# A nanobody against a Pneumocystis CMP/dCMP-type deaminase domain

Target, a CMP/dCMP-type deaminase domain-containing protein from Pneumocystis: MNQQTDEYFMKEAIKEANKCTPTKKAFCVGAVIVKNGKIESRGFSRELPNNTHAEECALMKLPDIKIAISAEMYTTMEPCSIRLSGKLPCVNRIIYSGIKRVVFGVKEPNTFVKCTGMSTLRKHGIEVKFIQKMEKECLNIAQQGHS

Starting nanobody: QVQLQESGGGLVQAGGSLTLSCAVSGLTLDLYLFGWFRQAPGKEREFVAAIIWFHGRTYYTDSVKGRFTISRDNAKNTVFLQMNSLKPEDTAVYYCAALSVEYLLDYDDADLYAYWGQGTQVTVSS

Backbone model:
């Protein structure tokens, strides 16, 4: 039951990822925020100005940020833990928001640092789940435009 | 301006309890974590506990887990530290401090905390 529910919401995140305009220098990622079994917000890579990440967009589009408290995030790719371009890392935004659980579809490829996003979230008390069976689909979508 | 004012320190026998309070003014509280640090004579200031104001997630140093509880009261703009099962080793000046949420991953690094209270003495006698 919980596995099938997680797969349902990951498919919704994949639908968001498919909205991205592919580019050679960035991944196509999608995210949904779920509370009490209901999708409260959605986001995809570069949906909003300033090269925004899917997770950031989903959080910014909530009608009230307090909805994120104890909510769940489904994202097609492992959230980043590295601060880039003067922006807060996605894991920092997720921890600050009060998200209690993150489910992701593919680990961040080509990283020189071991799984820092997942381990950082766990160190801050957030449950993290990897849906391995959906990894190939999430990766293929993320890398659209990379060839 | 920004003020953090601790209260509730004092002398207590080992095994006893105290509650410290930190009244906060001049900050948008949802943008901060609040930490308690302590400093015994001749020692470095050490992290005790922290709380993210927005949703109340807490952090503790290992030596106080299960004995101390950090909390906050939104209506009173106040952070609390409930200290139970006190030991002589808990004797120190206790400081309340505020950290911008942009540094939340480094919640135990005193050097990153921008605002500090004056401290309150806790003395635990045997």
């Amino acid at each position: 039951m919980n596995q099938q529910t997680d797969e349902y919401f990951m498919k919704e995140a994949i639908k968001e990822a498919n909205k991205c305009t592919p580019t050679k220098k960035a991944f196509c990622v999608g995210a949904v925020i779920v509370k009490n079994g209901k999708i409260e917000s959605r986001g995809f890579s570069r949906e909003l100005p300033n090269n925004t990440h899917a997770e950031e967009c989903a959080l910014m589009k909530l009608p009230d940020i307090k909805i994120a408290i104890s909510a769940e995030m489904y994202t097609t790719m492992e959230p980043c833990s590295i601060r880039l371009s003067g922006k807060l890392p996605c894991v920092n935004r997720i921890i600050y928001s009060g998200i209690k659980r993150v489910v992701f579809g593919v680990k961040e490829p080509n990283t020189f640092v071991k799984c820092t996003g997942m381990s950082t979230l766990r160190k801050h008390g957030i449950e993290v789940k990897f849906i391995q069976k959906m990894e190939k689909e999430c990766l293929n979508i993320a890398q659209q435009g990379h060839s | 301006q920004v003020q953090l004012q601790e209260s509730g320190g004092g002398l207590v026998q080992a095994g006893g309890s105290l509650t410290l309070s930190c009244a906060v003014s001049g900050l948008t509280l949802d943008l901060y974590l609040f930490g308690w640090f302590r400093q015994a004579p001749g020692k470095e200031r050490e992290f005790v506990a922290a709380i993210i104001w927005f949703h109340g997630r807490t952090y503790y140093t290992d030596s106080v887990k299960g004995r101390f509880t950090i909390s906050r009261d939104n209506a009173k703009n106040t952070v609390f530290l409930q200290m139970n099962s006190l030991k002589p080793e808990d004797t120190a000046v206790y400081y309340c401090a505020a950290l911008s949420v942009e540094y939340l991953l480094d919640y135990d690094d005193a050097d990153l905390y921008a605002y500090w209270g004056q401290g309150t003495q806790v003395t635990v006698s045997s």

The site centred on the target helix bearing N92, I95 and Y96, flanked by I65, K66 and I69 on one side and H124 on the other. The nanobody's CDR2 and CDR3 both reached the central helix and H124, while D30 in CDR1 made a backbone hydrogen bond to target Y96. Numbering runs sequentially along each chain rather than by an antibody scheme.

All structures and binding effects here are model predictions, and experiments might show otherwise. Each trial made replacements in the baseline, the best nanobody up to that point.

## CDR3 and the target surface from L88 to H124

The first trial, Y107R, replaced a CDR3 tyrosine that lay against target H124. The predicted outcome was a large loss of binding. The variant could not be placed with confidence, so its contacts were unknown. A flexible, charged arginine may have been a poor substitute for an aromatic ring beside the histidine.

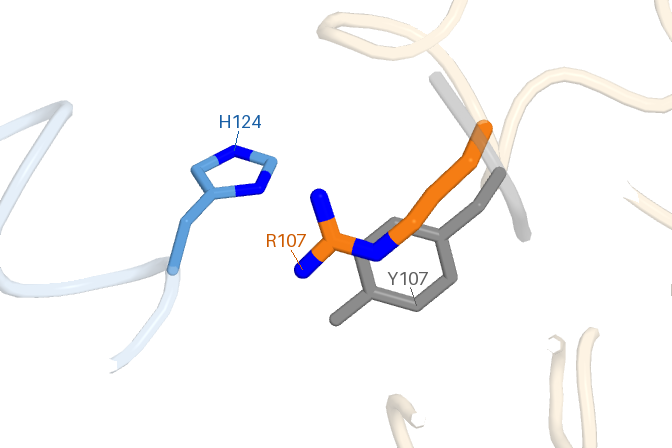
Y107R beside target H124, with the old side chain gray, the new one orange and target residues blue. Each close-up shows one of several predicted models, with close polar atoms joined by dashes; the discussion ignores those that don't recur across predictions.

In Y59G+L104I, the CDR2 tyrosine had touched and hydrogen-bonded to target H124, and the CDR3 leucine had rested on target N92, I95 and Y96. The modelled interaction was greatly weakened, and no reliable pose emerged. Glycine removes a side chain altogether and isoleucine moves the branch next to the backbone, so either could have spoiled the fit.

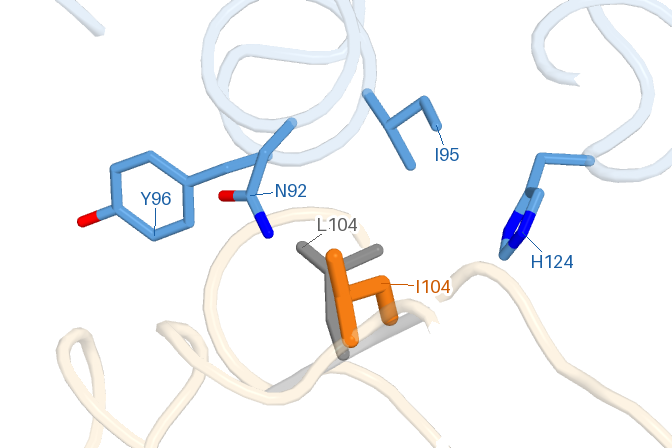
L104I overlaid on the earlier design's pose, with target N92, I95, Y96 and H124.

E102Y changed a CDR3 glutamate that only grazed target L88 and N92. The variant was predicted to bind less strongly than the baseline. Yet the tyrosine packed against L88 and made a backbone hydrogen bond to N92, so the contacts did not explain the loss. Removing a negative charge near target R83 was one possible cost.

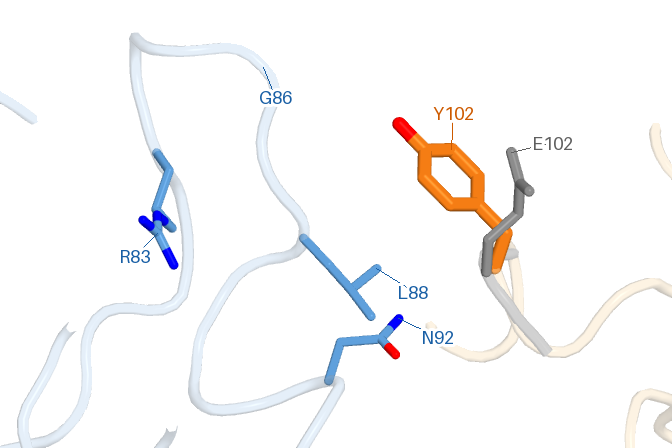
E102Y with target R83, L88 and N92.

L105I altered a CDR3 leucine whose partner was target H124. Taken on its own, it appeared to favor binding in the model, and it became the baseline. The isoleucine reached target N92 and T120 and made a backbone hydrogen bond to H124, while nanobody Y107 picked up target K123. Since the two side chains are isomers, the benefit probably came from shape, with the earlier branch fitting better between the helices.

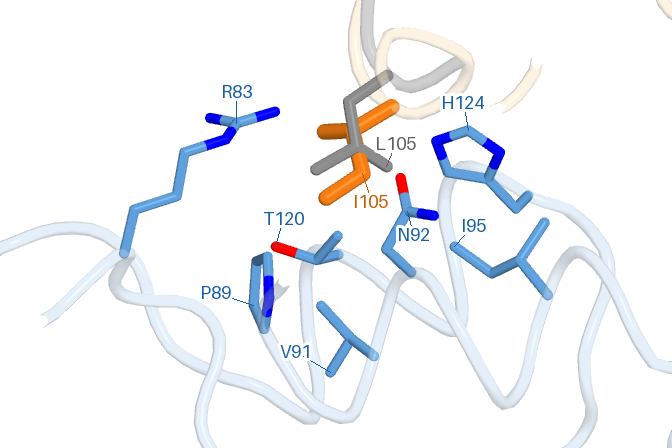
L105I among target P89, V91, N92, T120 and H124.

Next came E102D+Y107F, at the glutamate skirting target R83, L88 and N92 and the tyrosine lying on target K123 and H124. Per the model, the pair probably boosted affinity, and both were carried forward. The aspartate settled against L88, and the phenylalanine kept the tyrosine's partners. Elsewhere, nanobody L104 gained backbone hydrogen bonds to target N92 and H124, and I105 reached target P89, although Y59 lost its hydrogen bond to H124. CDR3 may have seated more snugly, but neither replacement could be credited alone.

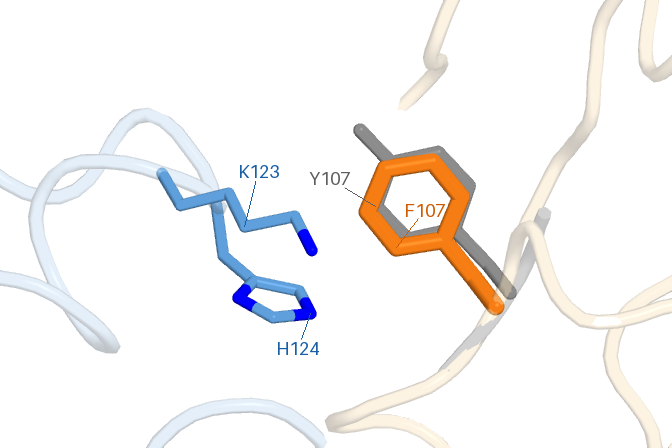
Y107F against target K123 and H124.

## CDR2 near I69 and Y96, and CDR3 between the helices

H55L+D102M replaced the aspartate beside target L88 and a CDR2 histidine that touched target I69 and G98 and hydrogen-bonded to the backbone of I95 and Y96. Relative to the baseline, predicted binding was far worse, with no trustworthy pose. Leucine has no side-chain group that could make those hydrogen bonds, a plausible cause, though methionine also removed the acid at 102.

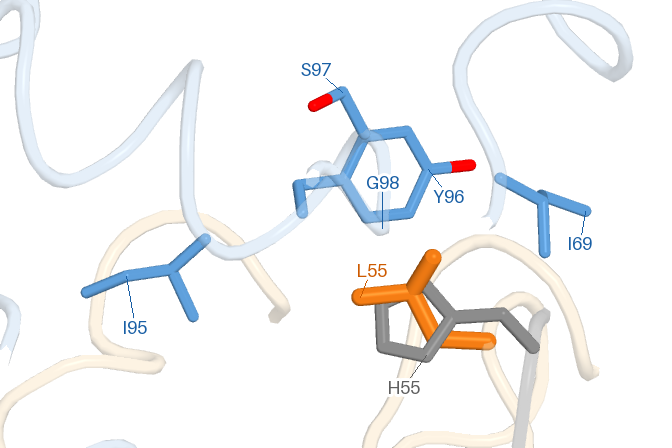
H55L overlaid on the earlier design's pose, with target I69, I95, Y96 and G98.

In F54L+I105V, the CDR2 phenylalanine had spanned target K66, I69 and Y96, and the isoleucine had nestled among target P89, V91, N92 and T120. The computed outcome was a large loss of binding, and the variant's position was uncertain. Both side chains stayed hydrophobic but shrank, which may have left either patch underfilled.

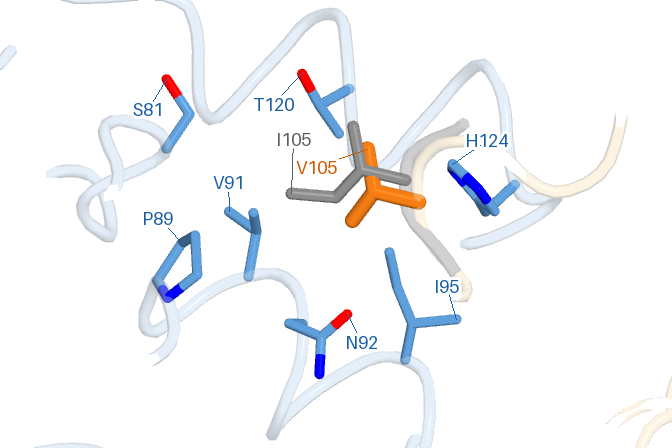
I105V with target P89, V91, N92 and T120.

F54I+Y103D changed the same phenylalanine together with a CDR3 tyrosine that just brushed target N92. In this variant the predicted interaction was much weaker. The isoleucine kept Y96 but lost K66 and I69, while the aspartate remained peripheral. That suggested the ring's reach mattered, although a cost from the new charge at 103 could not be excluded.

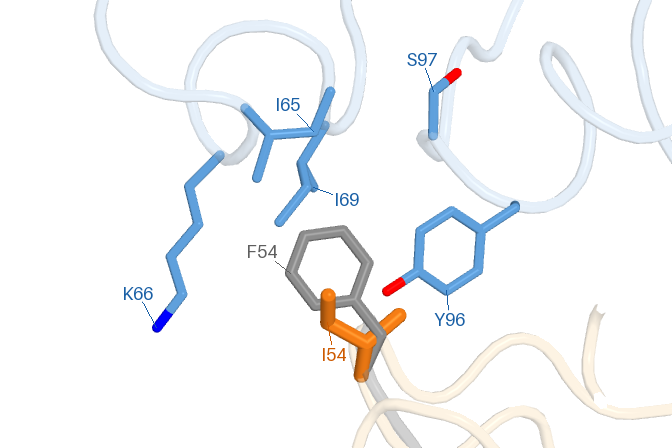
F54I with target K66, I69 and Y96.

I105L put leucine back where isoleucine met target P89, V91, N92 and T120. The variant was expected to bind far less strongly than the baseline. Leucine kept only N92. Nanobody L104 traded its backbone hydrogen bond to N92 for packing, and R57 lost its hold on target I99 and I126, though F54 gained target S97. This single replacement supported the idea that the shape at 105 helped position the wider interface.

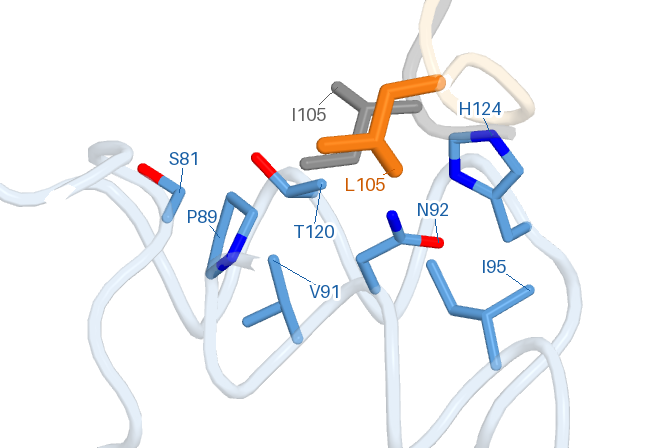
I105L with target P89, V91, N92 and T120.

H55D+I105W changed both the histidine bonded to the backbone of target I95 and Y96 and the isoleucine between the helices. Together they appeared to strongly disfavor binding in the model, which found no convincing pose. Aspartate ordinarily cannot donate hydrogen bonds to backbone carbonyls, and tryptophan may have been too bulky, so either could have been responsible.

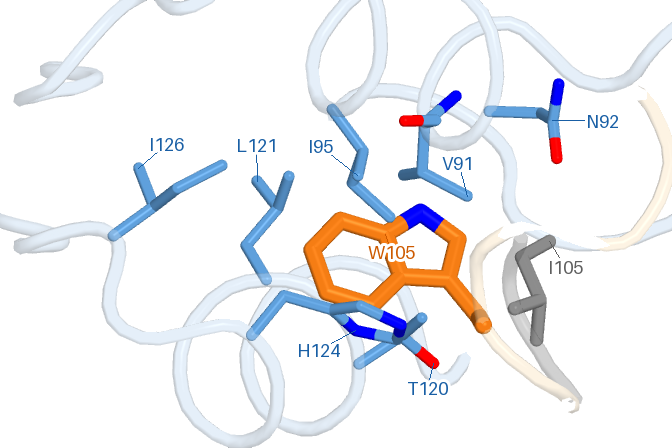
I105W overlaid on the earlier design's pose, with target V91, N92, I95, T120 and H124.

I105P+F107L replaced that isoleucine and the phenylalanine lying on target K123 and H124. Per the model, affinity probably fell sharply, and the binding geometry was left unresolved. Proline restricts the backbone and removes its amide hydrogen, while leucine gives up the flat ring. The trial could not separate these effects.

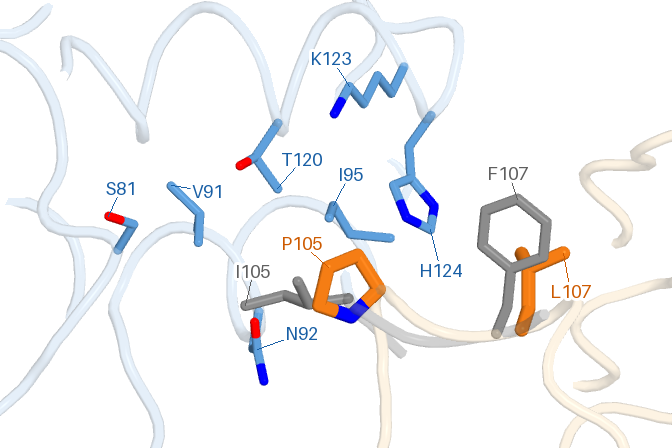
I105P+F107L with target N92, T120, K123 and H124.

## Around the central helix and the G98 loop

Y103H+L104F changed the tyrosine at the edge of target N92 and the leucine that covered target I95 and Y96, with backbone hydrogen bonds to N92 and H124. Relative to the baseline, the pair was predicted to bind far worse. The histidine stayed marginal, and the phenylalanine kept everything but the N92 bond. Nanobody D30 and R57 lost hydrogen bonds to target Y96 and I95, respectively, and I105 lost P89, despite new contacts from I105 to H124 and F54 to S97. The larger ring may have nudged the nanobody out of register, though it was not tested alone.

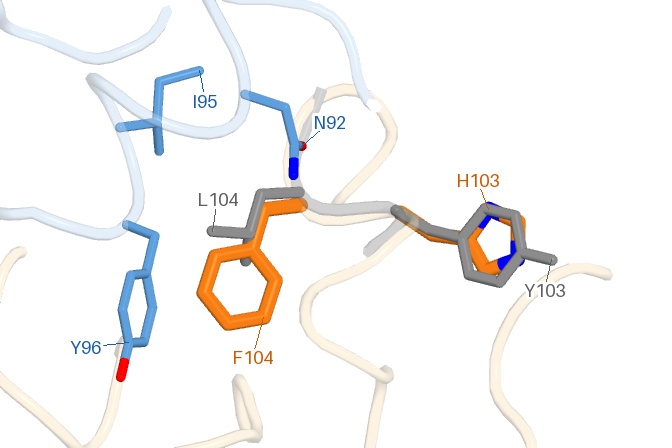
Y103H+L104F with target N92, I95 and Y96.

In Y59L+V101S, the tyrosine had leaned on target H124, and the CDR3 valine had touched target Y96 and made a backbone hydrogen bond to N92. The predicted outcome was a gain in binding, and the pair entered the baseline. Both new residues kept those contacts, while nanobody R57 exchanged its hydrogen bond to the target I95 backbone for packing and a backbone bond at G98. Y59 had already lost its hydrogen bond, so its hydroxyl was perhaps dispensable, but the contacts did not clearly explain the gain.

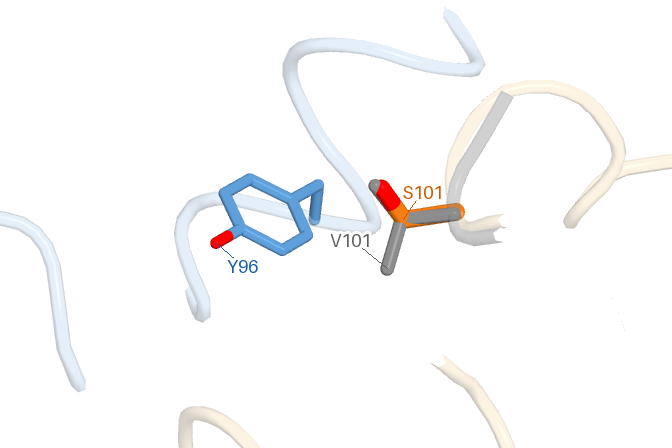
V101S beside target Y96.

F54L+F107Y changed the phenylalanines that now lay against target I65, K66, I69 and Y96 and against target H124, respectively. The modelled interaction was severely weakened. Leucine held only Y96, whereas the tyrosine touched both K123 and H124. The shrunken footprint at 54 was the likelier cause, echoing F54I, although that position was never changed alone.

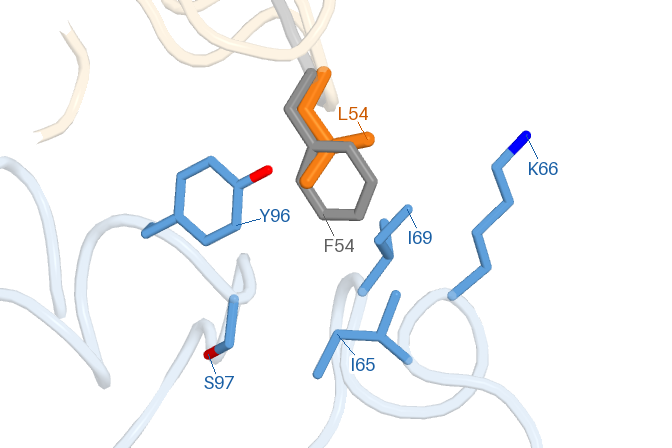
F54L with target I65, K66, I69 and Y96.

L31F replaced a CDR1 leucine in glancing contact with target Y96. The variant was predicted to bind about as strongly as the baseline, and it was not kept. The phenylalanine hardly reached Y96 either, so the extra bulk presumably found little to engage.

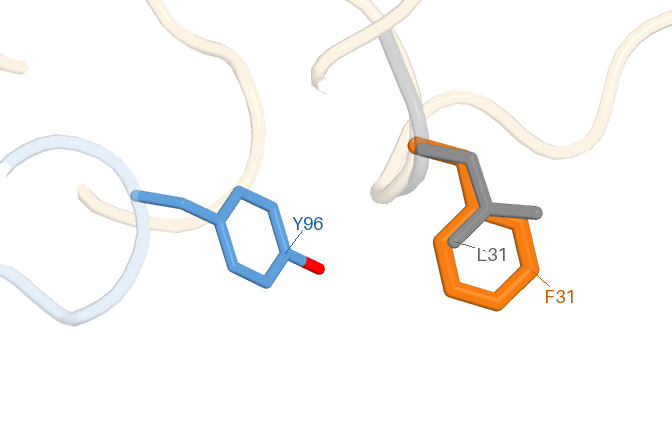
L31F near target Y96.

R57I+Y103R changed the CDR2 arginine that touched target G98 and hydrogen-bonded to the backbone of G98 and I99, along with the tyrosine at the fringe of target R83 and N92. Taken together, they appeared to strongly disfavor binding in the model. The isoleucine contacted Y96 instead of the loop, and the new arginine only skimmed N92. Losing the loop hydrogen bonds was a likely cost, though a positive charge near target R83 might also have hurt.

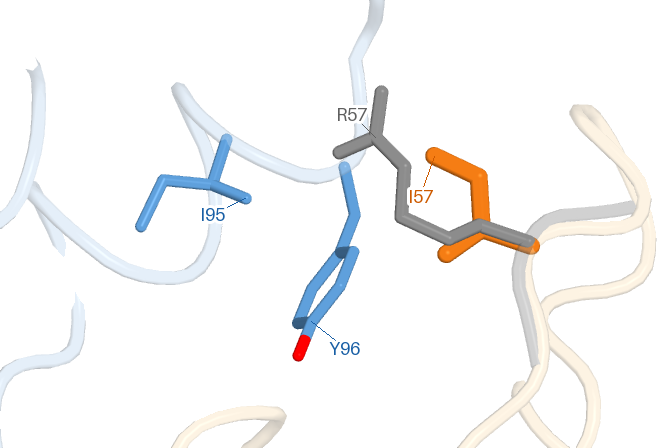
R57I with target I95 and Y96, the old binder overlaid on the new pose.

## The interface as a whole

The best design carried Y59L+V101S+E102D+L105I+Y107F. It was predicted to bind far better than the starting nanobody, with a confidently modelled interface.

Its sequence: QVQLQESGGGLVQAGGSLTLSCAVSGLTLDLYLFGWFRQAPGKEREFVAAIIWFHGRTLYTDSVKGRFTISRDNAKNTVFLQMNSLKPEDTAVYYCAALSSDYLIDFDDADLYAYWGQGTQVTVSS

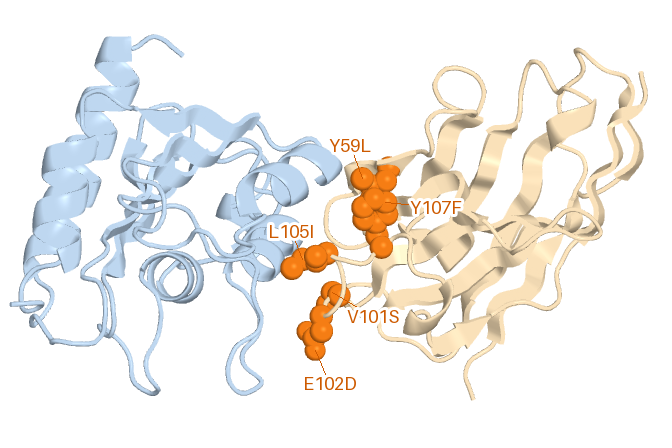
The final complex, with the target pale blue, the nanobody pale orange and side chains that differ from the start as orange spheres.

The predictions favored closely fitted hydrophobic side chains, backed by hydrogen bonds involving backbone atoms. The clearest preference was isoleucine over leucine at nanobody position 105, among target P89, V91, N92 and T120. Beside it, they favored L104 across target N92, I95 and Y96, and an aromatic ring at 107 against target H124. In CDR2, they favored F54 spanning target I65, K66, I69 and Y96, with H55 and R57 able to donate hydrogen bonds to the target backbone from I95 to I99. D102 near target R83 and L88, L59 against H124 and S101 against Y96 were favored only as members of pairs.

The replacements to avoid, on these predictions, were leucine at 105, arginine at 107 and tyrosine at 102. Paired trials also argued, less decisively, against smaller aliphatic residues at 54, loss of the donors at 55 or 57, glycine at 59, and reshaping 104 or 105. Added bulk at 31 brought no predicted benefit.